# Mutating a nanobody against a pyridoxamine 5'-phosphate oxidase family protein

The target is a pyridoxamine 5'-phosphate oxidase family protein from Propionibacteriaceae.

Target sequence: MTTADDLTQALDEAQSWQFLTEHRIGRLAIVIGGEPDIFPVNYVVDGRSIVFRTAEGSKMLAVALGGRMAFQVDEWDHTGAVSVLAHGTARELGPGEIQSVEQLGLTPWVATLKVHWVRLEVDEIAGRAFAFGPEPEDFHPLG

Starting nanobody, numbered sequentially along the chain: EVQLVESGGGVVQPGGSLRLSCVASRIAFNPYSMAWYRQTPGNQRDWLATIFRSGISIYADSVKGRFTVSRDNAKNTVYLQMNSLRPEDTALYYCRDGFGRYWGQGTLVTVSS

This is the structural model for those sequences.
Amino acid sequence: MTTADDLTQALDEAQSWQFLTEHRIGRLAIVIGGEPDIFPVNYVVDGRSIVFRTAEGSKMLAVALGGRMAFQVDEWDHTGAVSVLAHGTARELGPGEIQSVEQLGLTPWVATLKVHWVRLEVDEIAGRAFAFGPEPEDFHPLG
Amino acid sequence: EVQLVESGGGVVQPGGSLRLSCVASRIAFNPYSMAWYRQTPGNQRDWLATIFRSGISIYADSVKGRFTVSRDNAKNTVYLQMNSLRPEDTALYYCRDGFGRYWGQGTLVTVSS
């Protein structure tokens, strides 16, 4: 008999990175003047790093560099969910690094001329998977 | 809309193996998770295993190490490989996709000597 504890399971590190590699949009959490903010970003995984672009002059750029950030991706449907949370420290990429990351498929999603490329060096990653049991609404015709 | 059809059930001796299939029709693409459940008379359906779009799989403790879920997206098919079967694995087995509209008829697995 399946227990409630079975329905929520931790992912190992490899599974967590596999999940991030399958997605292209995540959420960055940062603290600006003691206030948390969350920003959507288009990203790629590069080793143990998350690389994304942000606009010049954005709040995100002004406070992300050198700071500790959280990054989260999730996916869910009727049968289950996965959520991965990563923490790390951000830095800006140099030109040689940008070329390398572009080969991994991170392309501009907006037609701006001035973007900054940021690498989040991940030092902590954790994922969880949730299996959803049969809901009464999903339960076909016993009644 | 999606129709799910389970197959591969049958009668097997303890310690034996079976491979169940779940074929999804009319899926325009395959972005969803897929899960297996089983049900014995008088009881609720029990979750067994889930395979996510990413290929990540999780298992109920009762089947971990004995059952393996896999998917073939080109065929819109999910499999449940069941090894080291025990009498308590006797049940009607169902699959479910992330679209979640309804349950099919299931496929019966009987483990007995």
């Amino acid at each position: 008999m399946t227990t409630a504890d079975d329905l929520t399971q931790a992912l190992d590190e490899a599974q967590s990175w596999q999940f991030l590699t399958e997605h292209r949009i995540g959420r960055l959490a940062i603290v600006i003047g003691g206030e948390p903010d969350i920003f959507p970003v288009n990203y790629v995984v590069d080793g143990r790093s998350i690389v994304f672009r942000t606009a010049e002059g954005s709040k995100m750029l002004a406070v992300a560099l050198g700071g500790r950030m959280a990054f989260q991706v999730d996916e869910w449907d009727h049968t289950g969910a996965v959520s991965v949370l990563a923490h790390g420290t951000a830095r800006e990429l140099g030109p040689g690094e940008i070329q390398s990351v572009e080969q991994l498929g991170l392309t501009p999603w907006v037609a701006t001329l001035k973007v900054h490329w940021v690498r989040l060096e991940v030092d902590e990653i954790a994922g969880r998977a949730f299996a959803f049991g049969p809901e009464p609404e999903d339960f076909h015709p016993l009644g | 809309e999606v129709q799910l059809v389970e197959s591969g059930g049958g009668v097997v001796q303890p310690g034996g193996s079976l491979r169940l299939s779940c074929v999804a029709s009319r899926i325009a693409f395959n972005p969803y998770s897929m899960a297996w459940y089983r049900q014995t008379p008088g009881n609720q359906r029990d979750w067994l295993a889930t395979i996510f779009r990413s290929g990540i799989s999780i298992y109920a403790d009762s089947v971990k190490g004995r059952f393996t879920v896999s998917r073939d997206n080109a065929k819109n098919t999910v499999y449940l490989q069941m090894n080291s079967l025990r009498p308590e694995d006797t049940a009607l087995y169902y699959c479910r996709d992330g679209f979640g509209r309804y349950w099919g008829q299931g496929t019966l697995v009987t483990v007995s000597s």

Every structure and binding outcome here comes from computation, with nothing measured.

## Trial 1: Ile56 to His, Ile58 to Ser

What happens when two isoleucines in the binder's CDR2 become histidine and serine?

Prediction: Computed binding goes down sharply, and the starting design remains the running best. Ile56 lies against target Leu11, Gln15 and Phe19, and Ile58 against target Gln9 and Ala129. The variant cannot be placed reliably, perhaps because this surface needs nonpolar partners.

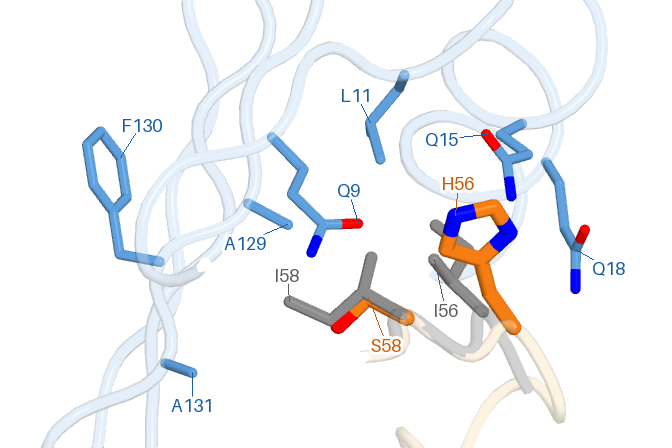
Ile56 to His and Ile58 to Ser, overlaid on the earlier pose, with old side chains gray, new ones orange and target residues, including Leu11 and Ala129, blue. Throughout, dashed lines are the polar contacts of just the one model drawn; the description keeps to bonds found in a majority of the models.

## Trial 2: Ser54 to Gly, Gly100 to Ser

What if CDR2 trades serine for glycine while CDR3 does the reverse?

Prediction: The variant comes out ahead and becomes the running best. Ser54 meets target Phe19 and Glu22, its backbone hydrogen-bonding to target Gln18, whereas Gly54 only grazes that glutamate. Ser100 loses glycine's faint touch on target His78. These losses do not explain the gain, though glycine's flexibility may suit CDR2.

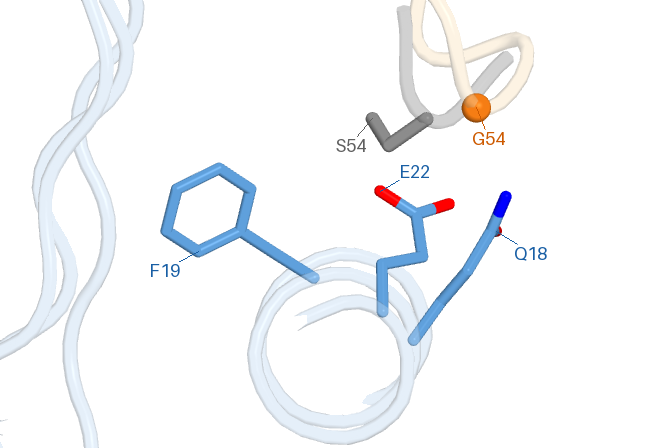
Ser54 to Gly beside target Gln18, Phe19 and Glu22.

## Trial 3: Ser33 to Asp, Asp97 to Phe

How does an aspartate in CDR1 fare alongside a phenylalanine in CDR3?

Prediction: The pair is disfavored by the calculation and dropped. Ser33 hydrogen-bonds to target Asp77 and Thr79. Asp33 loses those bonds and brings negative charge near target Glu75 and Asp77, so repulsion is a likely cost. Binder position 97 just brushes target Thr79 either way.

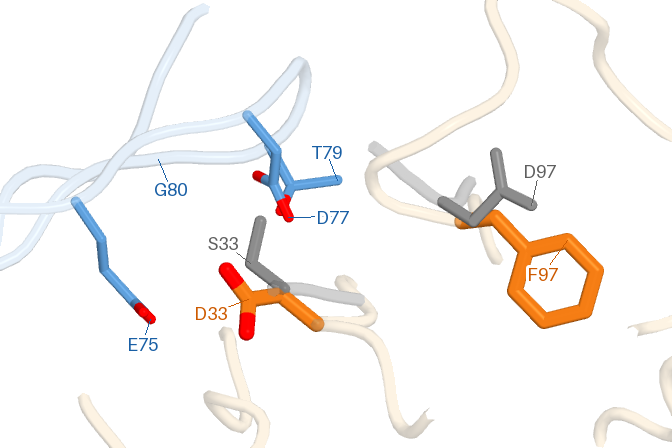
Ser33 to Asp and Asp97 to Phe near target Glu75, Asp77 and Thr79.

## Trial 4: Ser33 to Pro, Gly55 to Leu

And if that serine becomes proline, with a leucine added in CDR2?

Prediction: This design is far inferior by the score and is discarded. Proline, having neither hydroxyl nor backbone NH, rests on target Asp77 without serine's hydrogen bonds. Binder Gly98 also loses its backbone bond to target His78. Leu55 adds only glancing contact with target Gln18 and Glu22.

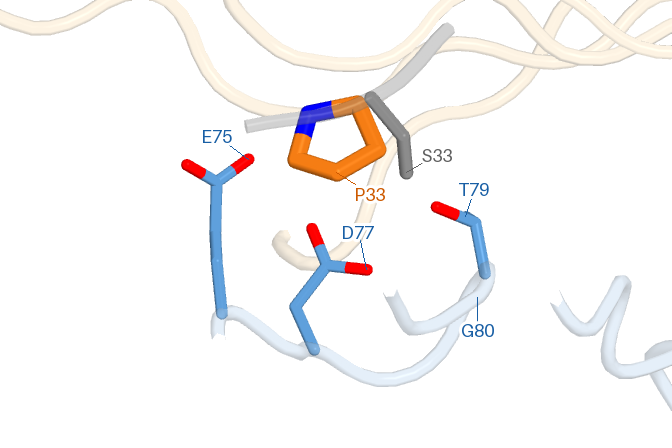
Ser33 to Pro beside target Asp77 and Thr79.

## Trial 5: Thr50 to Glu, Ile56 to Lys

What do a glutamate and a lysine do in CDR2?

Prediction: They are predicted to be very harmful, and neither is kept. Thr50 skims target Ala131, while Ile56 sits against target Leu11 and Gln15. No dependable pose emerges for the variant. Burying charges against this largely nonpolar surface is plausibly costly.

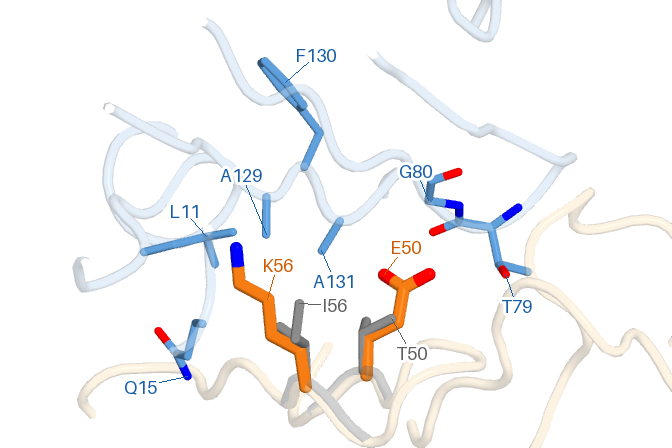
Thr50 to Glu and Ile56 to Lys, overlaid on the earlier pose, near target Leu11, Gln15 and Ala131.

## Trial 6: Asp97 to Tyr, Gly98 to Tyr

How does the target receive adjacent tyrosines in CDR3?

Prediction: The variant comes out behind, so the running best stands. Gly98 hydrogen-bonds backbone to backbone with target His78. Tyr98 instead leans on target Asp77 and bonds through its backbone to target Thr79, whose bond with binder Ser33 disappears. Tyr97 stays marginal. Added bulk may disturb the local hydrogen bonding.

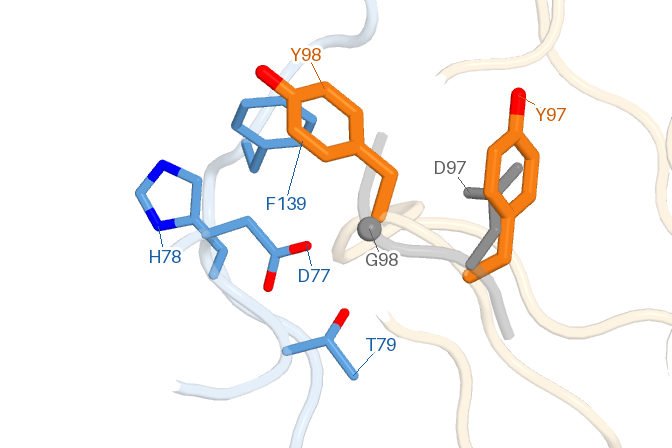
Asp97 to Tyr and Gly98 to Tyr near target Asp77, His78 and Thr79.

## Trial 7: Ser57 to Thr, Asp97 to Ser

What follows from a threonine in CDR2 and a serine in CDR3?

Prediction: Computed binding goes up, and both mutations are carried forward. Binder position 57 has no stable target contact before or after. Ser97 lightly touches target His78 as well as Thr79, and binder Arg53 gains a hydrogen bond to the backbone of target Glu22. Removing negative charge near an acidic target loop may help, though neither mutation is tested alone.

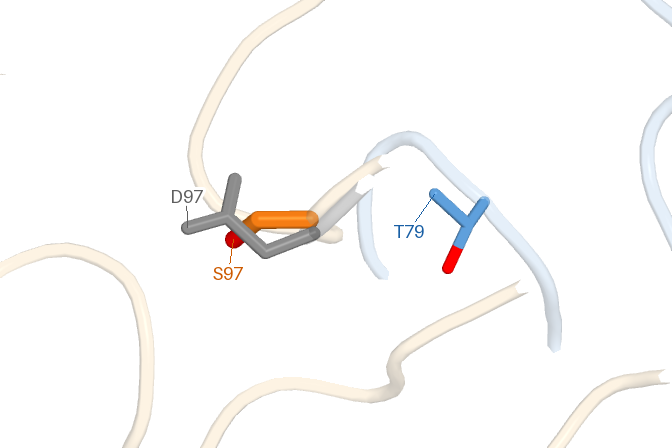
Asp97 to Ser beside target Thr79.

## Trial 8: Phe29 to Asp, Tyr32 to Phe

What if CDR1 exchanges one ring for an acid and strips the hydroxyl from another?

Prediction: The result is superior by the score and becomes the running best. Tyr32 hardly reaches target Asp77, but Phe32 nestles among target Phe19, Glu75, Trp76, Asp77, Ala81 and Val82, its backbone bonding to that aspartate. Binder Ser33 gains hydrogen bonds to target Thr79 and Gly80. Losing the hydroxyl probably makes the ring easier to bury. Binder position 29 stays out of steady contact, though it could influence loop shape.

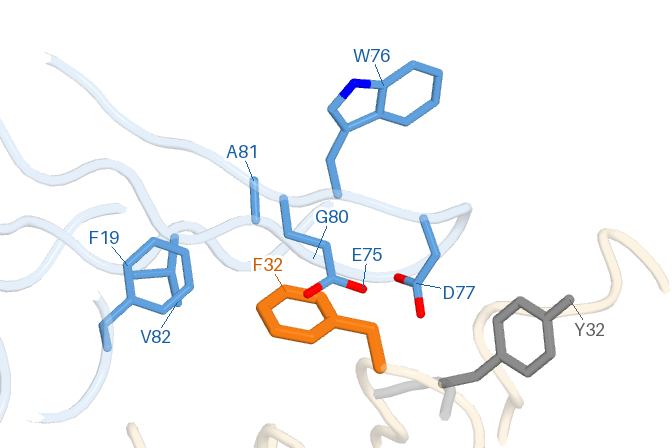
Tyr32 to Phe among target Phe19, Trp76, Asp77 and Val82.

## Trial 9: Phe52 to Met, Tyr102 to Leu

How do methionine and leucine compare with aromatic rings in CDR2 and CDR3?

Prediction: The swap is predicted to be harmless, but the running best stays. Met52 keeps phenylalanine's contacts with target Gly80 and Val82 while losing target Ala81 and Ala129. Leu102 gives up tyrosine's contact with target Leu142. Neither ring appears essential.

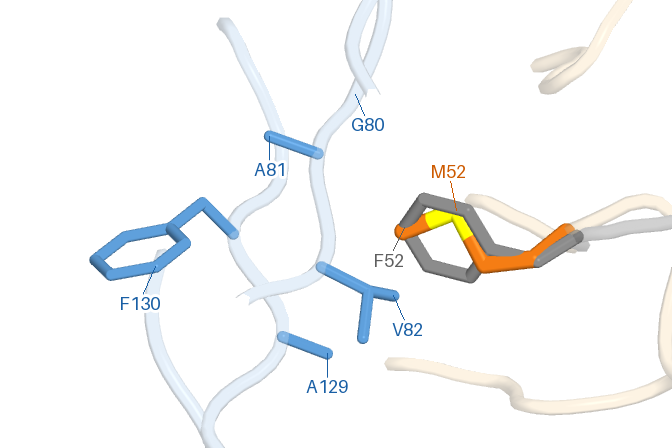
Phe52 to Met near target Gly80, Val82 and Ala129.

## Trial 10: Ser33 to Lys, Ile58 to Leu

What comes of a lysine in CDR1 and a leucine in CDR2?

Prediction: The calculation strongly disfavors the pair, which is dropped. Ser33 hydrogen-bonds to target Asp77, Thr79 and Gly80, and Ile58 fits against target Gln9, Ala129, Phe130 and Ala131. The variant has no trustworthy pose. Lysine may be too long despite its complementary charge, and leucine's different branching may also matter.

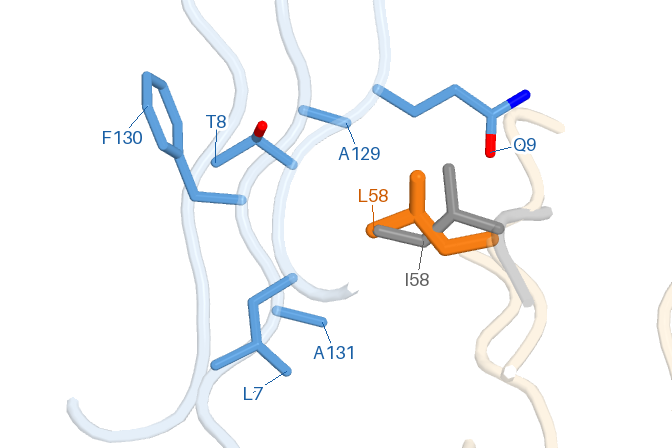
Ile58 to Leu near target Gln9, Ala129, Phe130 and Ala131.

## Trial 11: Ser33 to Thr, Tyr102 to Val

Where do threonine in CDR1 and valine in CDR3 leave the design?

Prediction: It comes out behind and is set aside. Thr33 still hydrogen-bonds to target Asp77 and Thr79, but presses on target Gly80 instead of bonding to it. Binder Phe32 loses its backbone bond to target Asp77, and Val102 lacks the contact with target Leu142. Even an extra methyl may crowd serine's site.

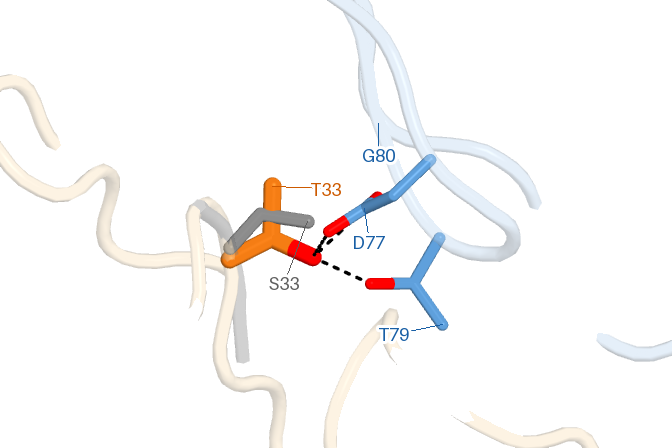
Ser33 to Thr beside target Asp77, Thr79 and Gly80.

## Trial 12: Arg96 to His, Ser97 to Lys

What if histidine and lysine move a positive charge one step along CDR3?

Prediction: Computed binding holds about level, and the running best is unchanged. Arg96 rests on target Thr79, whereas His96 hydrogen-bonds to it and meets target His78. Lys97 remains peripheral. Contacts made by binder Phe32 and Ser33 also shift, and the gains and losses may cancel.

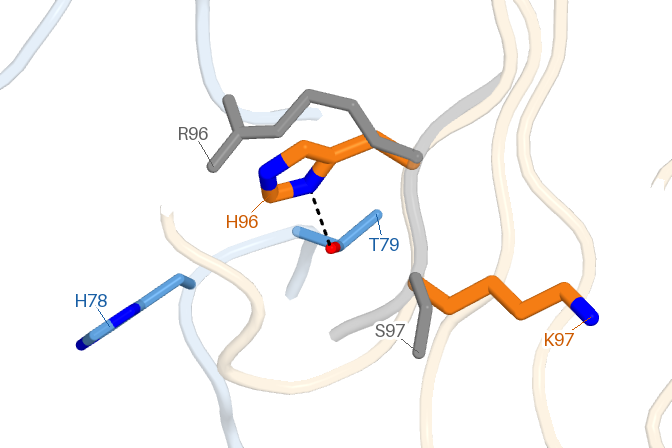
Arg96 to His and Ser97 to Lys near target His78 and Thr79.

## Trial 13: Thr57 to Met, Arg101 to Gly

What is the effect of methionine in CDR2 with glycine in CDR3?

Prediction: The variant roughly ties by the score and is not adopted. Met57, like threonine, finds no lasting target partner. Gly101 retains only a trace of arginine's contact with target His78, suggesting that this contact is dispensable.

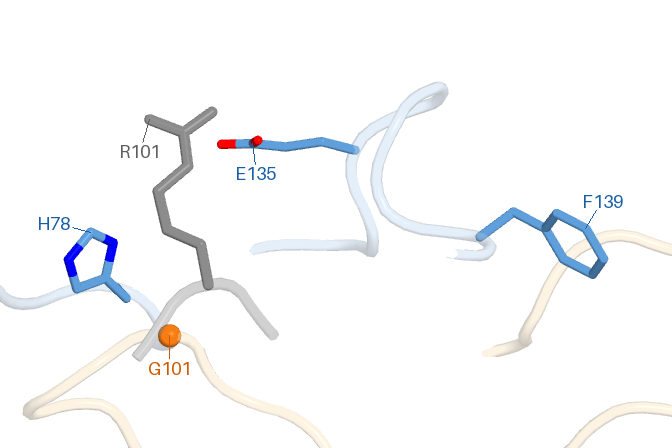
Arg101 to Gly near target His78, Glu135 and Phe139.

## Trial 14: Pro31 to Phe, Tyr59 to Ser

What happens when CDR1 gains an aromatic ring and CDR2 loses one?

Prediction: Computed binding goes down, so neither mutation stays. Phe31 loses proline's light touch on target Asp77, and Ser59 lacks tyrosine's backbone hydrogen bond to target Gln9. Backbone bonds from binder Phe32 and Trp47 to target Asp77 and Thr2, respectively, also vanish, hinting that the binder sits differently.

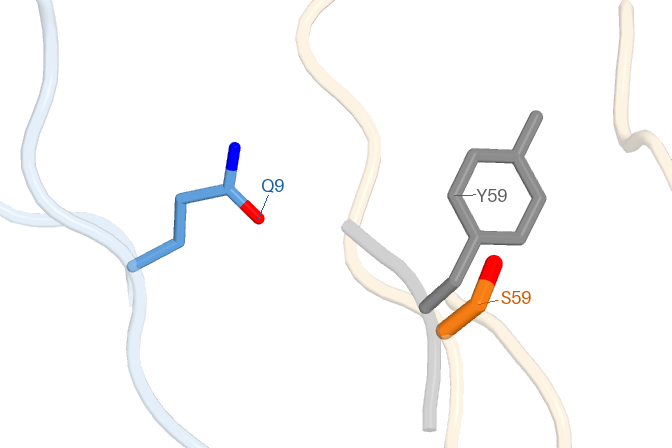
Tyr59 to Ser beside target Gln9.

## Trial 15: Ser33 to Asp, Gly54 to Thr

How does aspartate in CDR1 fare when paired with threonine in CDR2?

Prediction: The design falls far behind and is discarded. Asp33 replaces serine's hydrogen bonds with a like charge beside target Asp77, and binder Phe32 loses contact with target Phe19, Glu75 and Trp76. Thr54 meets target Glu22 more fully than glycine does. Repulsion may be unseating the Phe32 ring.

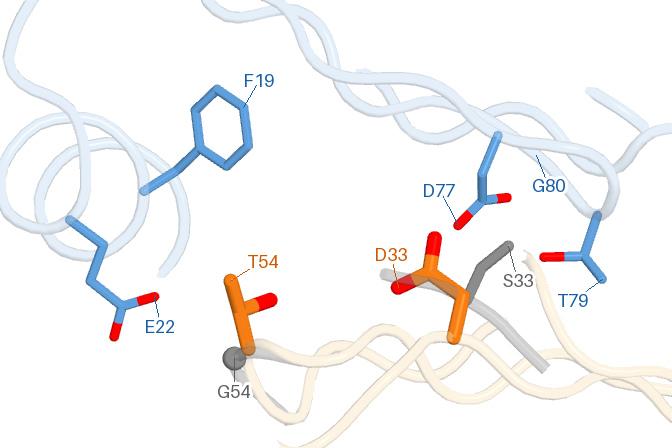
Ser33 to Asp and Gly54 to Thr near target Glu22, Asp77 and Thr79.

## Trial 16: Thr50 to Val, Gly54 to Leu

What if valine and leucine make CDR2 more hydrophobic?

Prediction: The pair is predicted to be harmful and is left out. Both positions go from marginal to fuller contact, Val50 with target Ala131 and Leu54 with target Gln18 and Phe19. However, binder Trp47, Tyr59 and Asp61 lose backbone bonds to target Thr2, Gln9 and Asp6, respectively. Local packing seems to come at the expense of fit elsewhere.

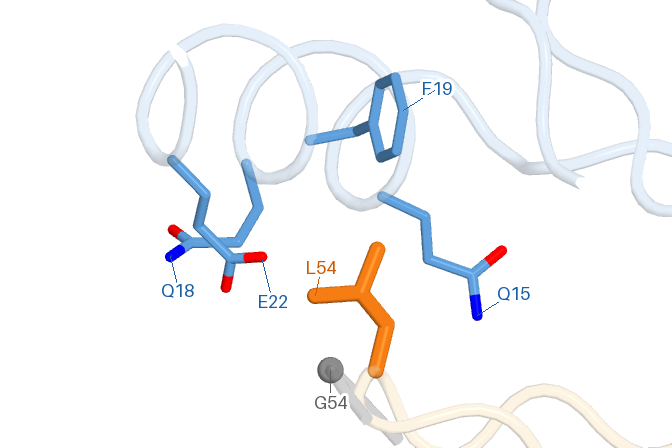
Gly54 to Leu near target Gln18, Phe19 and Glu22.

## Trial 17: Pro31 to Trp, Gly98 to Asn

What do tryptophan in CDR1 and asparagine in CDR3 bring?

Prediction: The variant is inferior by the score, leaving the running best in place. Trp31, like proline, only grazes target Asp77. Asn98 lies against that aspartate but lacks glycine's backbone bonds to target His78 and Thr79. As with tyrosine there, a side chain may hinder the close backbone approach.

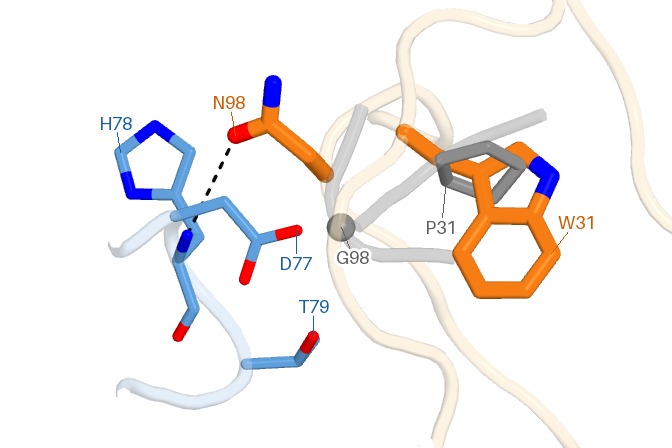
Pro31 to Trp and Gly98 to Asn near target Asp77, His78 and Thr79.

## Trial 18: Ser100 to Asn, Arg101 to Gln

How does CDR3 respond to two amide side chains?

Prediction: The calculation has no clear preference, and the running best is retained. Asn100 loses serine's slight contact with target His78. Gln101 keeps arginine's packing there and adds a hydrogen bond, while binder Arg96 leaves target Thr79. The new bond may do little more than replace one to water.

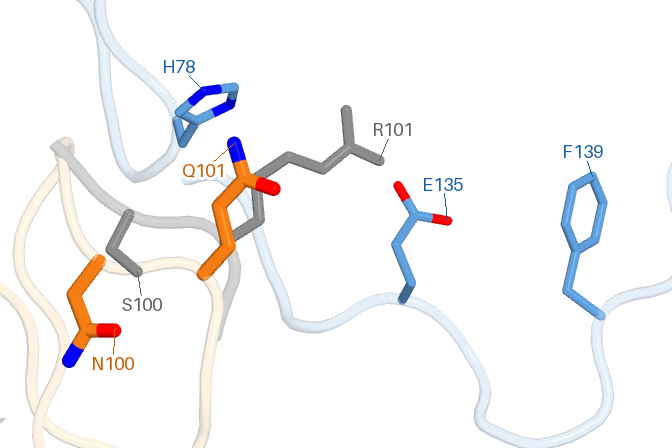
Ser100 to Asn and Arg101 to Gln near target His78, Glu135 and Phe139.

## The final design: Phe29 to Asp, Tyr32 to Phe, Ser54 to Gly, Ser57 to Thr, Asp97 to Ser, Gly100 to Ser

The overall best is the design from trial 8, which also carries the mutations of trials 2 and 7. It is far superior to the start by the score, and its interface is predicted with confidence.

Final sequence: EVQLVESGGGVVQPGGSLRLSCVASRIADNPFSMAWYRQTPGNQRDWLATIFRGGITIYADSVKGRFTVSRDNAKNTVYLQMNSLRPEDTALYYCRSGFSRYWGQGTLVTVSS

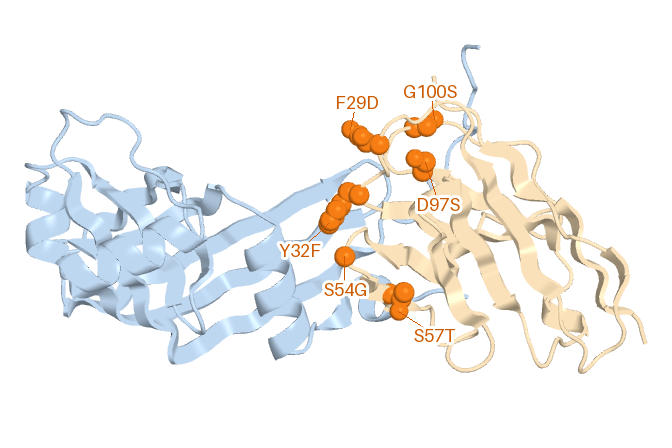
The whole final complex, target pale blue and binder pale orange, with side chains that differ from the start as orange spheres.

## What does this target want from a binder?

Because the mutations come in pairs, preferences at single positions are inferences. The predictions favor a close fit around target Asp77 to Gly80: a nonpolar ring at binder position 32, a small hydrogen-bonding serine at 33, and glycine at 98 to pair with the backbone of target His78.

They also favor keeping binder Ile56 against target Leu11 and Gln15, and Ile58 against target Gln9 and Ala129 to Ala131. Glycine suits binder position 54, while 52 accepts phenylalanine or methionine. Binder Tyr37, Arg45 and Trp103 meet target Pro134, binder Trp47 holds the target's N-terminal stretch, and binder Arg53 forms a salt bridge with target Glu75, though no trial varies these residues.

Binder positions 57, 96 and 100 to 102 appear more tolerant. The predictions disfavor designs with acid, proline or extra bulk at 33, larger residues at 54 or 98, charge at 50, or polar replacements at 56 and 58. They also tend to disfavor added packing that costs backbone hydrogen bonds elsewhere.